Biochemist: Our target is a gammaproteobacterial protein annotated as dimethylmenaquinone methyltransferase.

Its sequence, possibly a single domain, is: MTQQREQLVELQRQLQQRLAKVQSDLQSLKEADSAEQAQQRENDEVLQDLAAHLQKELLQLHIALEREAQGKYGVCIACGDDIAAPRLKILPFATHCQHCAH

The starting 81-residue minibinder is: SHLSSREASEIVSLGLSALDAYRKGEKGKAREKIEQAARIFEYAGFSSIAEFLRRKLARVRTPEAMKRVVNALIVAVRYLQ

Predicted structure:
Amino acid sequence: MTQQREQLVELQRQLQQRLAKVQSDLQSLKEADSAEQAQQRENDEVLQDLAAHLQKELLQLHIALEREAQGKYGVCIACGDDIAAPRLKILPFATHCQHCAH
Amino acid sequence: SHLSSREASEIVSLGLSALDAYRKGEKGKAREKIEQAARIFEYAGFSSIAEFLRRKLARVRTPEAMKRVVNALIVAVRYLQ
């Protein structure tokens, strides 16, 4: 197993764990008090944004694992250029180069 | 991606400082501190959370609204360490 694959698998486990905690908290009972409801709505907005972010990262990570297995790790899906090494160091599951990520 | 212990501590400190500054009437300082926290989230890879903070900050008109934003910020840190 390559160093990249081991890193990606561990990241996947961590992100899945974090997503499960966020989703569990989104299912908790809501308070009826209007002040508590306002705070709860702000917290829920943050948790929903976080869940969406984690789901997007897990999708990219799944794709990166498939590409690593095919010998295509570090190659931009959109343009085919190499993904810069500094970018892969910060974001090991990047599937797009900096230009195409926008 | 996740927040380091240093990043998490700095974001929480900025949030609590912002609330304190807002309650003292130093609204410019308070907004600046939330923007600093948003930049830390952004550099750590949480651009959606940074944008969330910026959108909510633009609508803060009371200390109670600032408190809600700061509490939500702290919730986010809890899940990202």
């Amino acid at each position: 197993m390559t160093q990249q694959r081991e890193q990606l698998v561990e990241l996947q486990r961590q992100l899945q764990q974090r997503l499960a905690k966020v989703q569990s908290d989104l299912q908790s009972l809501k308070e009826a008090d209007s002040a508590e409801q306002a705070q709860q709505r702000e917290n829920d907005e943050v948790l929903q944004d976080l869940a969406a972010h984690l789901q997007k990262e897990l999708l990219q990570l799944h794709i990166a694992l498939e590409r690593e297995a095919q010998g295509k790790y570090g190659v931009c899906i959109a343009c085919g250029d190499d993904i810069a090494a500094p970018r892969l160091k910060i974001l090991p599951f990047a599937t797009h180069c900096q230009h195409c990520a926008h | 991606s996740h927040l380091s212990s240093r990043e998490a501590s700095e974001i929480v400190s900025l949030g609590l400082s912002a609330l304190d500054a807002y309650r003292k009437g130093e609204k410019g300082k308070a907004r600046e501190k939330i923007e600093q926290a948003a930049r830390i989230f952004e550099y750590a890879g949480f651009s959606s959370i940074a944008e969330f903070l910026r959108r909510k900050l633009a609508r803060v008109r009371t200390p109670e609204a600032m408190k809600r934003v700061v509490n939500a910020l702290i919730v986010a840190v809890r899940y990202l360490q």

What is the site like?

Structural biologist: It is mostly helical, with the target's hydrophobic Val46, Leu47 and Leu50 among its charged Arg18, Asp25, Glu42, Glu45 and Asp49. Every structure and binding effect here is computed rather than measured.

Biochemist: Would p.Leu53Phe, in the binder's helix 3, likely compromise its hold?

Structural biologist: Unlikely; the hold is predicted to tighten. Leucine has no stable target contact, whereas phenylalanine rests against target Val46, probably because the larger ring reaches that hydrophobic surface. This mutant becomes the incumbent, the best design so far and the basis for further mutations.

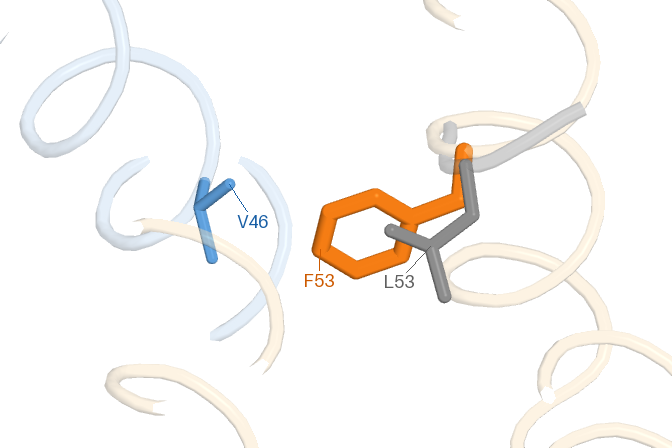
The p.Leu53Phe mutation beside target Val46, with the old side chain gray, the new one orange and target residues blue. These views use one predicted model apiece and draw its polar contacts as dashes; only those that persist from model to model count as bonds in the text.

Biochemist: Tell me if p.Arg68Met with p.Tyr79Leu, both in helix 4, compromises predicted binding.

Structural biologist: Yes, predicted binding is severely compromised. The incumbent's Arg68 meets target Ala38, Gln39 and Glu42, while its Tyr79 covers target Lys21, Val22, Asp25, Leu47 and Leu50. The mutant has no reliable pose, and neither mutation can be blamed alone.

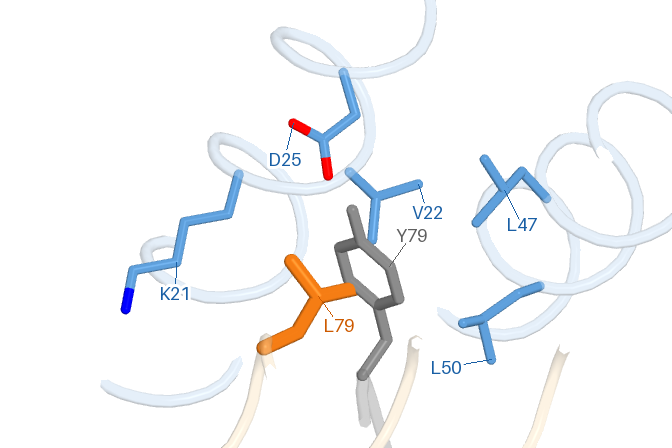
The p.Tyr79Leu mutation with target Lys21, Val22, Asp25, Leu47 and Leu50.

Biochemist: Is weaker binding expected from p.Phe52His, in helix 3?

Structural biologist: No, better binding is predicted. Histidine keeps phenylalanine's packing against target Glu45 and Val46 and adds a hydrogen bond to target Asp49, although binder Lys56 stops packing against target Glu42. A polar ring seems to suit this acidic edge, and it carries forward.

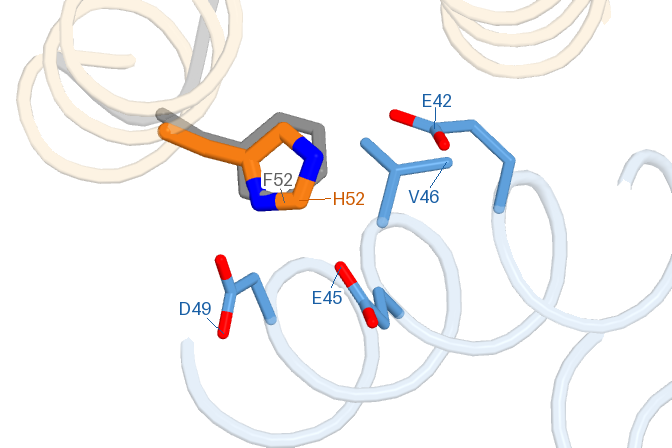
The p.Phe52His mutation with target Glu42, Glu45, Val46 and Asp49.

Biochemist: Would p.Gly45Tyr, in a loop, with p.Ala72Lys, in helix 4, likely loosen the hold?

Structural biologist: Yes, a much looser hold is predicted. Glycine only grazes target His53; tyrosine reaches target Leu11, Ile90 and Pro92 and hydrogen-bonds to target Gln7. Binder residue 72 switches from target Glu42 to Val46. The pose shifts and binder Ile49 leaves target Asp49 and Leu50 for His53, so the new contacts may cost a better fit.

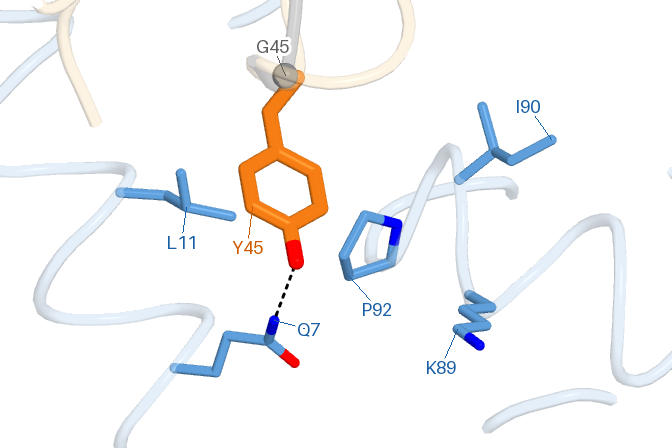
The p.Gly45Tyr mutation near target Gln7, Leu11, Ile90 and Pro92, with the old binder laid onto the new pose.

Biochemist: Tell me if p.Arg68Gln compromises modelled binding.

Structural biologist: Yes, predicted binding is compromised. Glutamine retains the packing and backbone hydrogen bond with target Gln39 but loses target Ala38 and Glu42, suggesting that broader packing matters here.

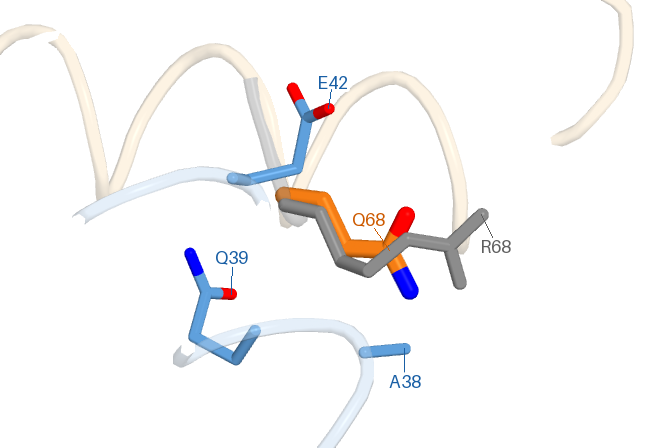
The p.Arg68Gln mutation with target Ala38, Gln39 and Glu42.

Biochemist: Would the mutant with p.Arg68Thr and p.Ala72Leu be expected to bind less well than the incumbent?

Structural biologist: Yes, far weaker binding is predicted, and no dependable pose emerges. Both original residues lie against target Glu42. Threonine may be too short or leucine too bulky, but their effects cannot be separated.

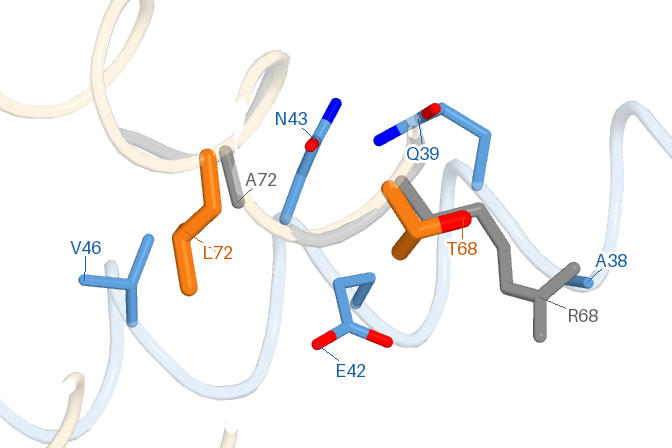
The p.Arg68Thr and p.Ala72Leu mutant laid onto the incumbent's pose, with target Ala38, Gln39, Glu42, Asn43 and Val46.

Biochemist: Would p.Gly45Ser, with p.Ala76Val in helix 4, likely compromise the hold?

Structural biologist: Unlikely; the modelled hold tightens. Alanine only brushes target Val46, while valine packs against both it and target Leu50. Serine merely skims target His53 and Ile90. Fuller hydrophobic packing is plausible, though neither mutation is isolated. Both join the incumbent.

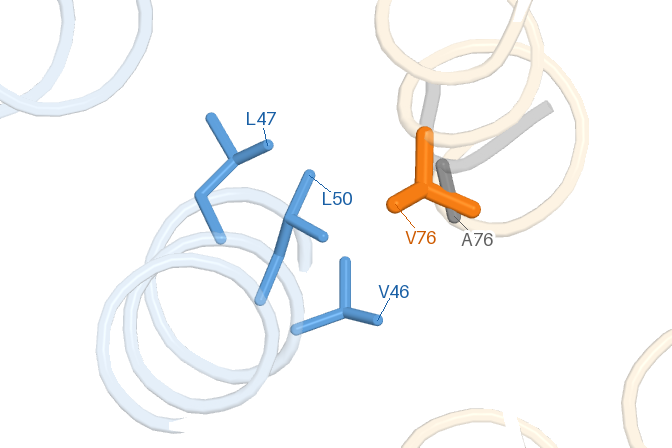
The p.Ala76Val mutation with target Val46, Leu47 and Leu50.

Biochemist: Tell me if p.Ile49Asn with p.Arg55Leu, both in helix 3, compromises computed binding.

Structural biologist: Yes, predicted binding falls sharply. Isoleucine sits against target Val46, Asp49 and Leu50, a surface asparagine hardly engages, and leucine forfeits arginine's salt bridge to target Asp49. Lost packing and lost charge pairing could both contribute.

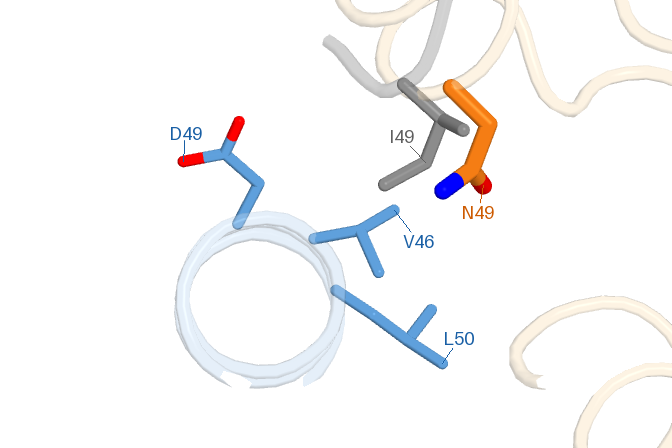
The p.Ile49Asn mutation with target Val46, Asp49 and Leu50.

Biochemist: Is weaker binding expected from p.Lys56Arg, in helix 3, with p.Ala72Tyr?

Structural biologist: Yes, much weaker binding is predicted. The incumbent's Lys56 forms salt bridges with target Glu42 and Glu45, and its Ala72 nestles against that same Glu42. Tyrosine might crowd this spot, but without a trustworthy mutant pose that remains conjecture.

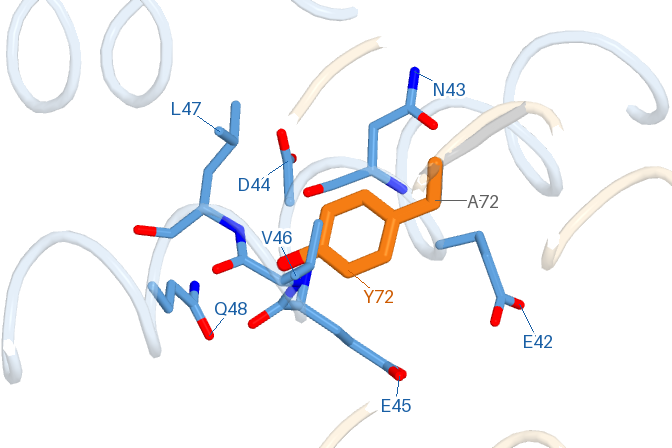
The p.Ala72Tyr mutation laid onto the incumbent's pose, with target Glu42 through Gln48.

Biochemist: Would p.Phe53Met likely loosen the hold?

Structural biologist: Yes, a looser hold is expected. Methionine, like the original leucine, lacks phenylalanine's steady contact with target Val46. Hydrophobicity alone seems insufficient without the ring's size and shape.

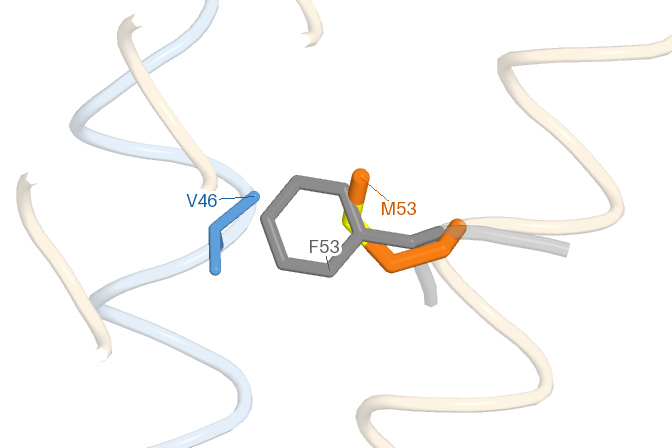
The p.Phe53Met mutation beside target Val46.

Biochemist: Tell me if p.Tyr79Met with its helix 4 neighbor p.Leu80Tyr compromises predicted binding.

Structural biologist: Yes, computed binding suffers greatly. Methionine loses tyrosine's packing with target Leu47 and Leu50, its hydrogen bond to target Asp25 and the backbone hydrogen bond with target Arg18. Binder Tyr80 keeps leucine's contact with target Leu50 and adds target Arg18, apparently without compensating.

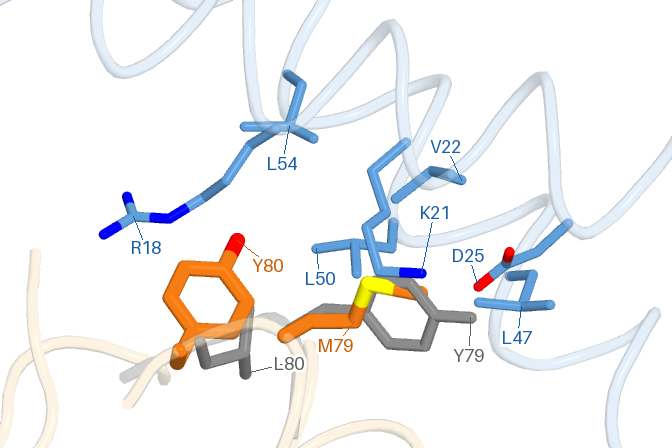
The p.Tyr79Met and p.Leu80Tyr mutations with target Arg18, Lys21, Val22, Asp25, Leu47 and Leu50.

Biochemist: Would weaker binding be expected from p.Phe46Leu, in the loop, with p.Val75Phe, in helix 4?

Structural biologist: No, better binding is predicted. Leucine preserves the contact with target His53. The incumbent's Val75 meets target Asn43, and phenylalanine spans both that and target Leu47. Binder His2 takes over from Ser1 in hydrogen-bonding to target Arg18 and Glu57, while binder Val76 loses target Leu50. The wider ring may help, but credit belongs to the pair, and both carry forward.

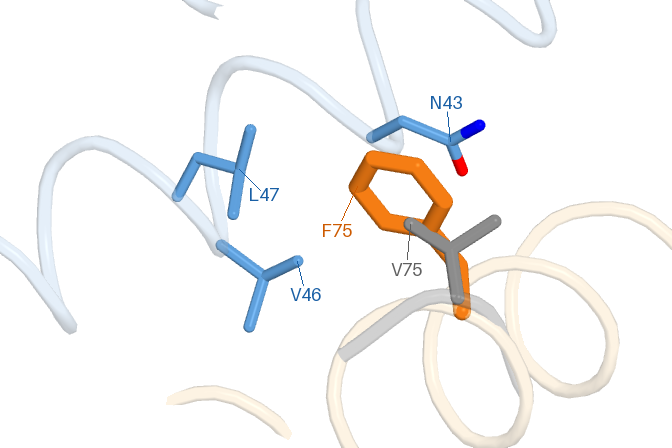
The p.Val75Phe mutation with target Asn43, Val46 and Leu47.

Biochemist: Would p.Ile49Trp, with p.Val69Lys in helix 4, likely compromise the hold?

Structural biologist: Yes, the predicted hold weakens greatly. Tryptophan adds target Val46 and His53 to isoleucine's contacts, and lysine forms a salt bridge with target Glu42, which valine only grazes. However, binder His2, Leu46 and His52 lose contacts with target Glu57, His53 and Glu45, respectively. The additions may unsettle the surrounding fit.

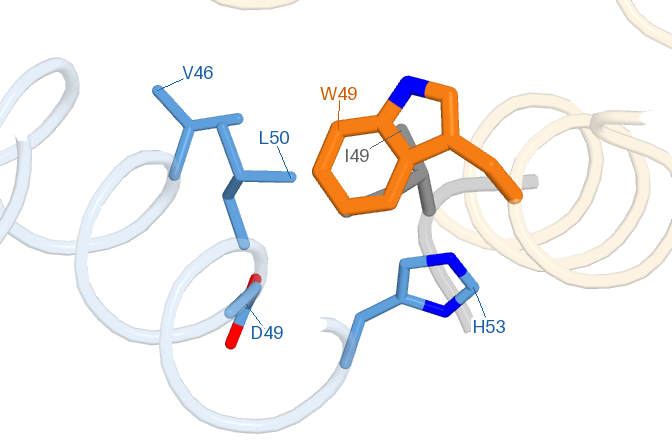
The p.Ile49Trp mutation with target Val46, Asp49, Leu50 and His53.

Biochemist: Tell me if p.Ile49Arg with p.Arg55Tyr compromises modelled binding.

Structural biologist: Yes, binding is predicted to weaken. Binder Arg49 keeps isoleucine's packing partners and gains a salt bridge to target Asp49, just as binder Tyr55 gives one up. Binder His2 and Leu46 also lose contacts, so the relocated charge may be an imperfect substitute.

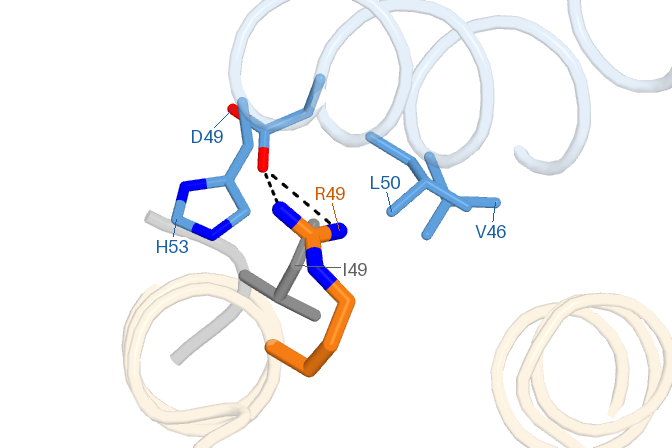
The p.Ile49Arg mutation with target Val46, Asp49, Leu50 and His53.

Biochemist: Would the p.Arg68Leu mutant be expected to bind less well?

Structural biologist: No, comparable binding is predicted. Leucine lacks the salt bridge arginine now makes with target Glu42, yet keeps the backbone hydrogen bond and the packing across target Ala38, Gln39 and Glu42. Together with the glutamine result, this suggests packing matters more than charge. The incumbent keeps arginine.

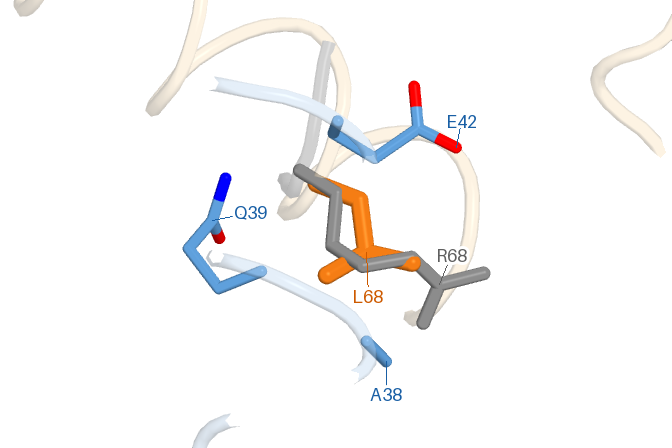
The p.Arg68Leu mutation with target Ala38, Gln39 and Glu42.

Biochemist: Would p.Glu42Asp, in the binder's helix 2, with p.Ser45Gly likely loosen the hold?

Structural biologist: Unlikely; the modelled hold stays about the same. Neither acidic side chain steadily contacts the target, and serine and glycine only brush it, so little seems at stake. The incumbent stands.

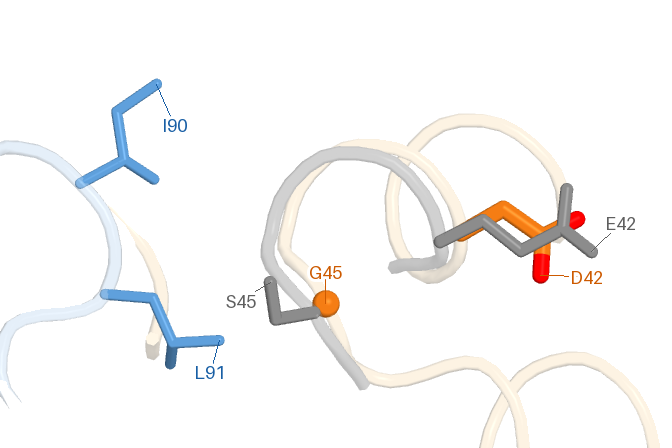
The p.Glu42Asp and p.Ser45Gly mutations with target Ile90 and Leu91.

Biochemist: Tell me if p.Leu46Gly with p.Tyr79Trp compromises computed binding.

Structural biologist: Yes, predicted binding is far weaker. Glycine abandons target His53. Tryptophan keeps tyrosine's packing partners but loses its hydrogen bonds with target Arg18 and Asp25, and binder His2 and Gln81 also lose contacts with target Arg18. Either mutation could be responsible.

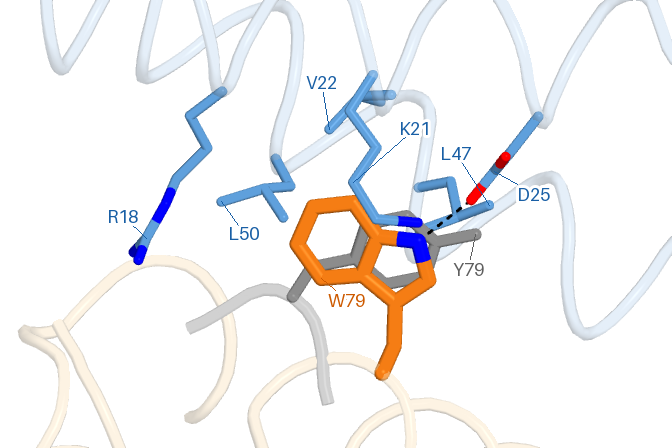
The p.Tyr79Trp mutation with target Arg18, Lys21, Val22, Asp25, Leu47 and Leu50.

Biochemist: Which design is best overall?

Structural biologist: The one carrying p.Gly45Ser, p.Phe46Leu, p.Phe52His, p.Leu53Phe, p.Val75Phe and p.Ala76Val. It has a confidently modelled interface and is predicted to bind far better than the start.

Its sequence is: SHLSSREASEIVSLGLSALDAYRKGEKGKAREKIEQAARIFEYASLSSIAEHFRRKLARVRTPEAMKRVVNALIFVVRYLQ

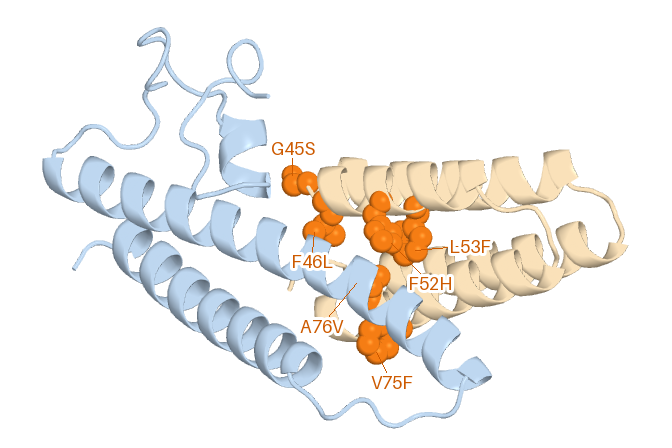
The whole final complex, with the target pale blue, the binder pale orange and side chains that differ from the start as orange spheres.

Biochemist: What does this target want from a binder?

Structural biologist: The predictions favor hydrophobic cover for target Val46, Leu47 and Leu50, supplied by binder Ile49, Phe53, Phe75, Val76 and Leu80. Around that patch they favor polar partners: binder His52 and Arg55 for target Asp49, binder Lys56 for target Glu42 and Glu45, and binder Tyr79, which combines broad packing with a hydrogen bond to target Asp25. Binder position 68 does best with arginine or leucine lying across target Ala38, Gln39 and Glu42. The evidence is cleanest at binder positions 52, 53 and 68, where single mutations isolate the effects.

The predictions disfavor methionine at binder position 53 and glutamine at 68. They also disfavor enlarging binder Ala72 or replacing its Ile49, Arg55 or Tyr79, although those warnings rest on paired mutations. Extra contacts alone are no guarantee, since they can come at the expense of the existing fit.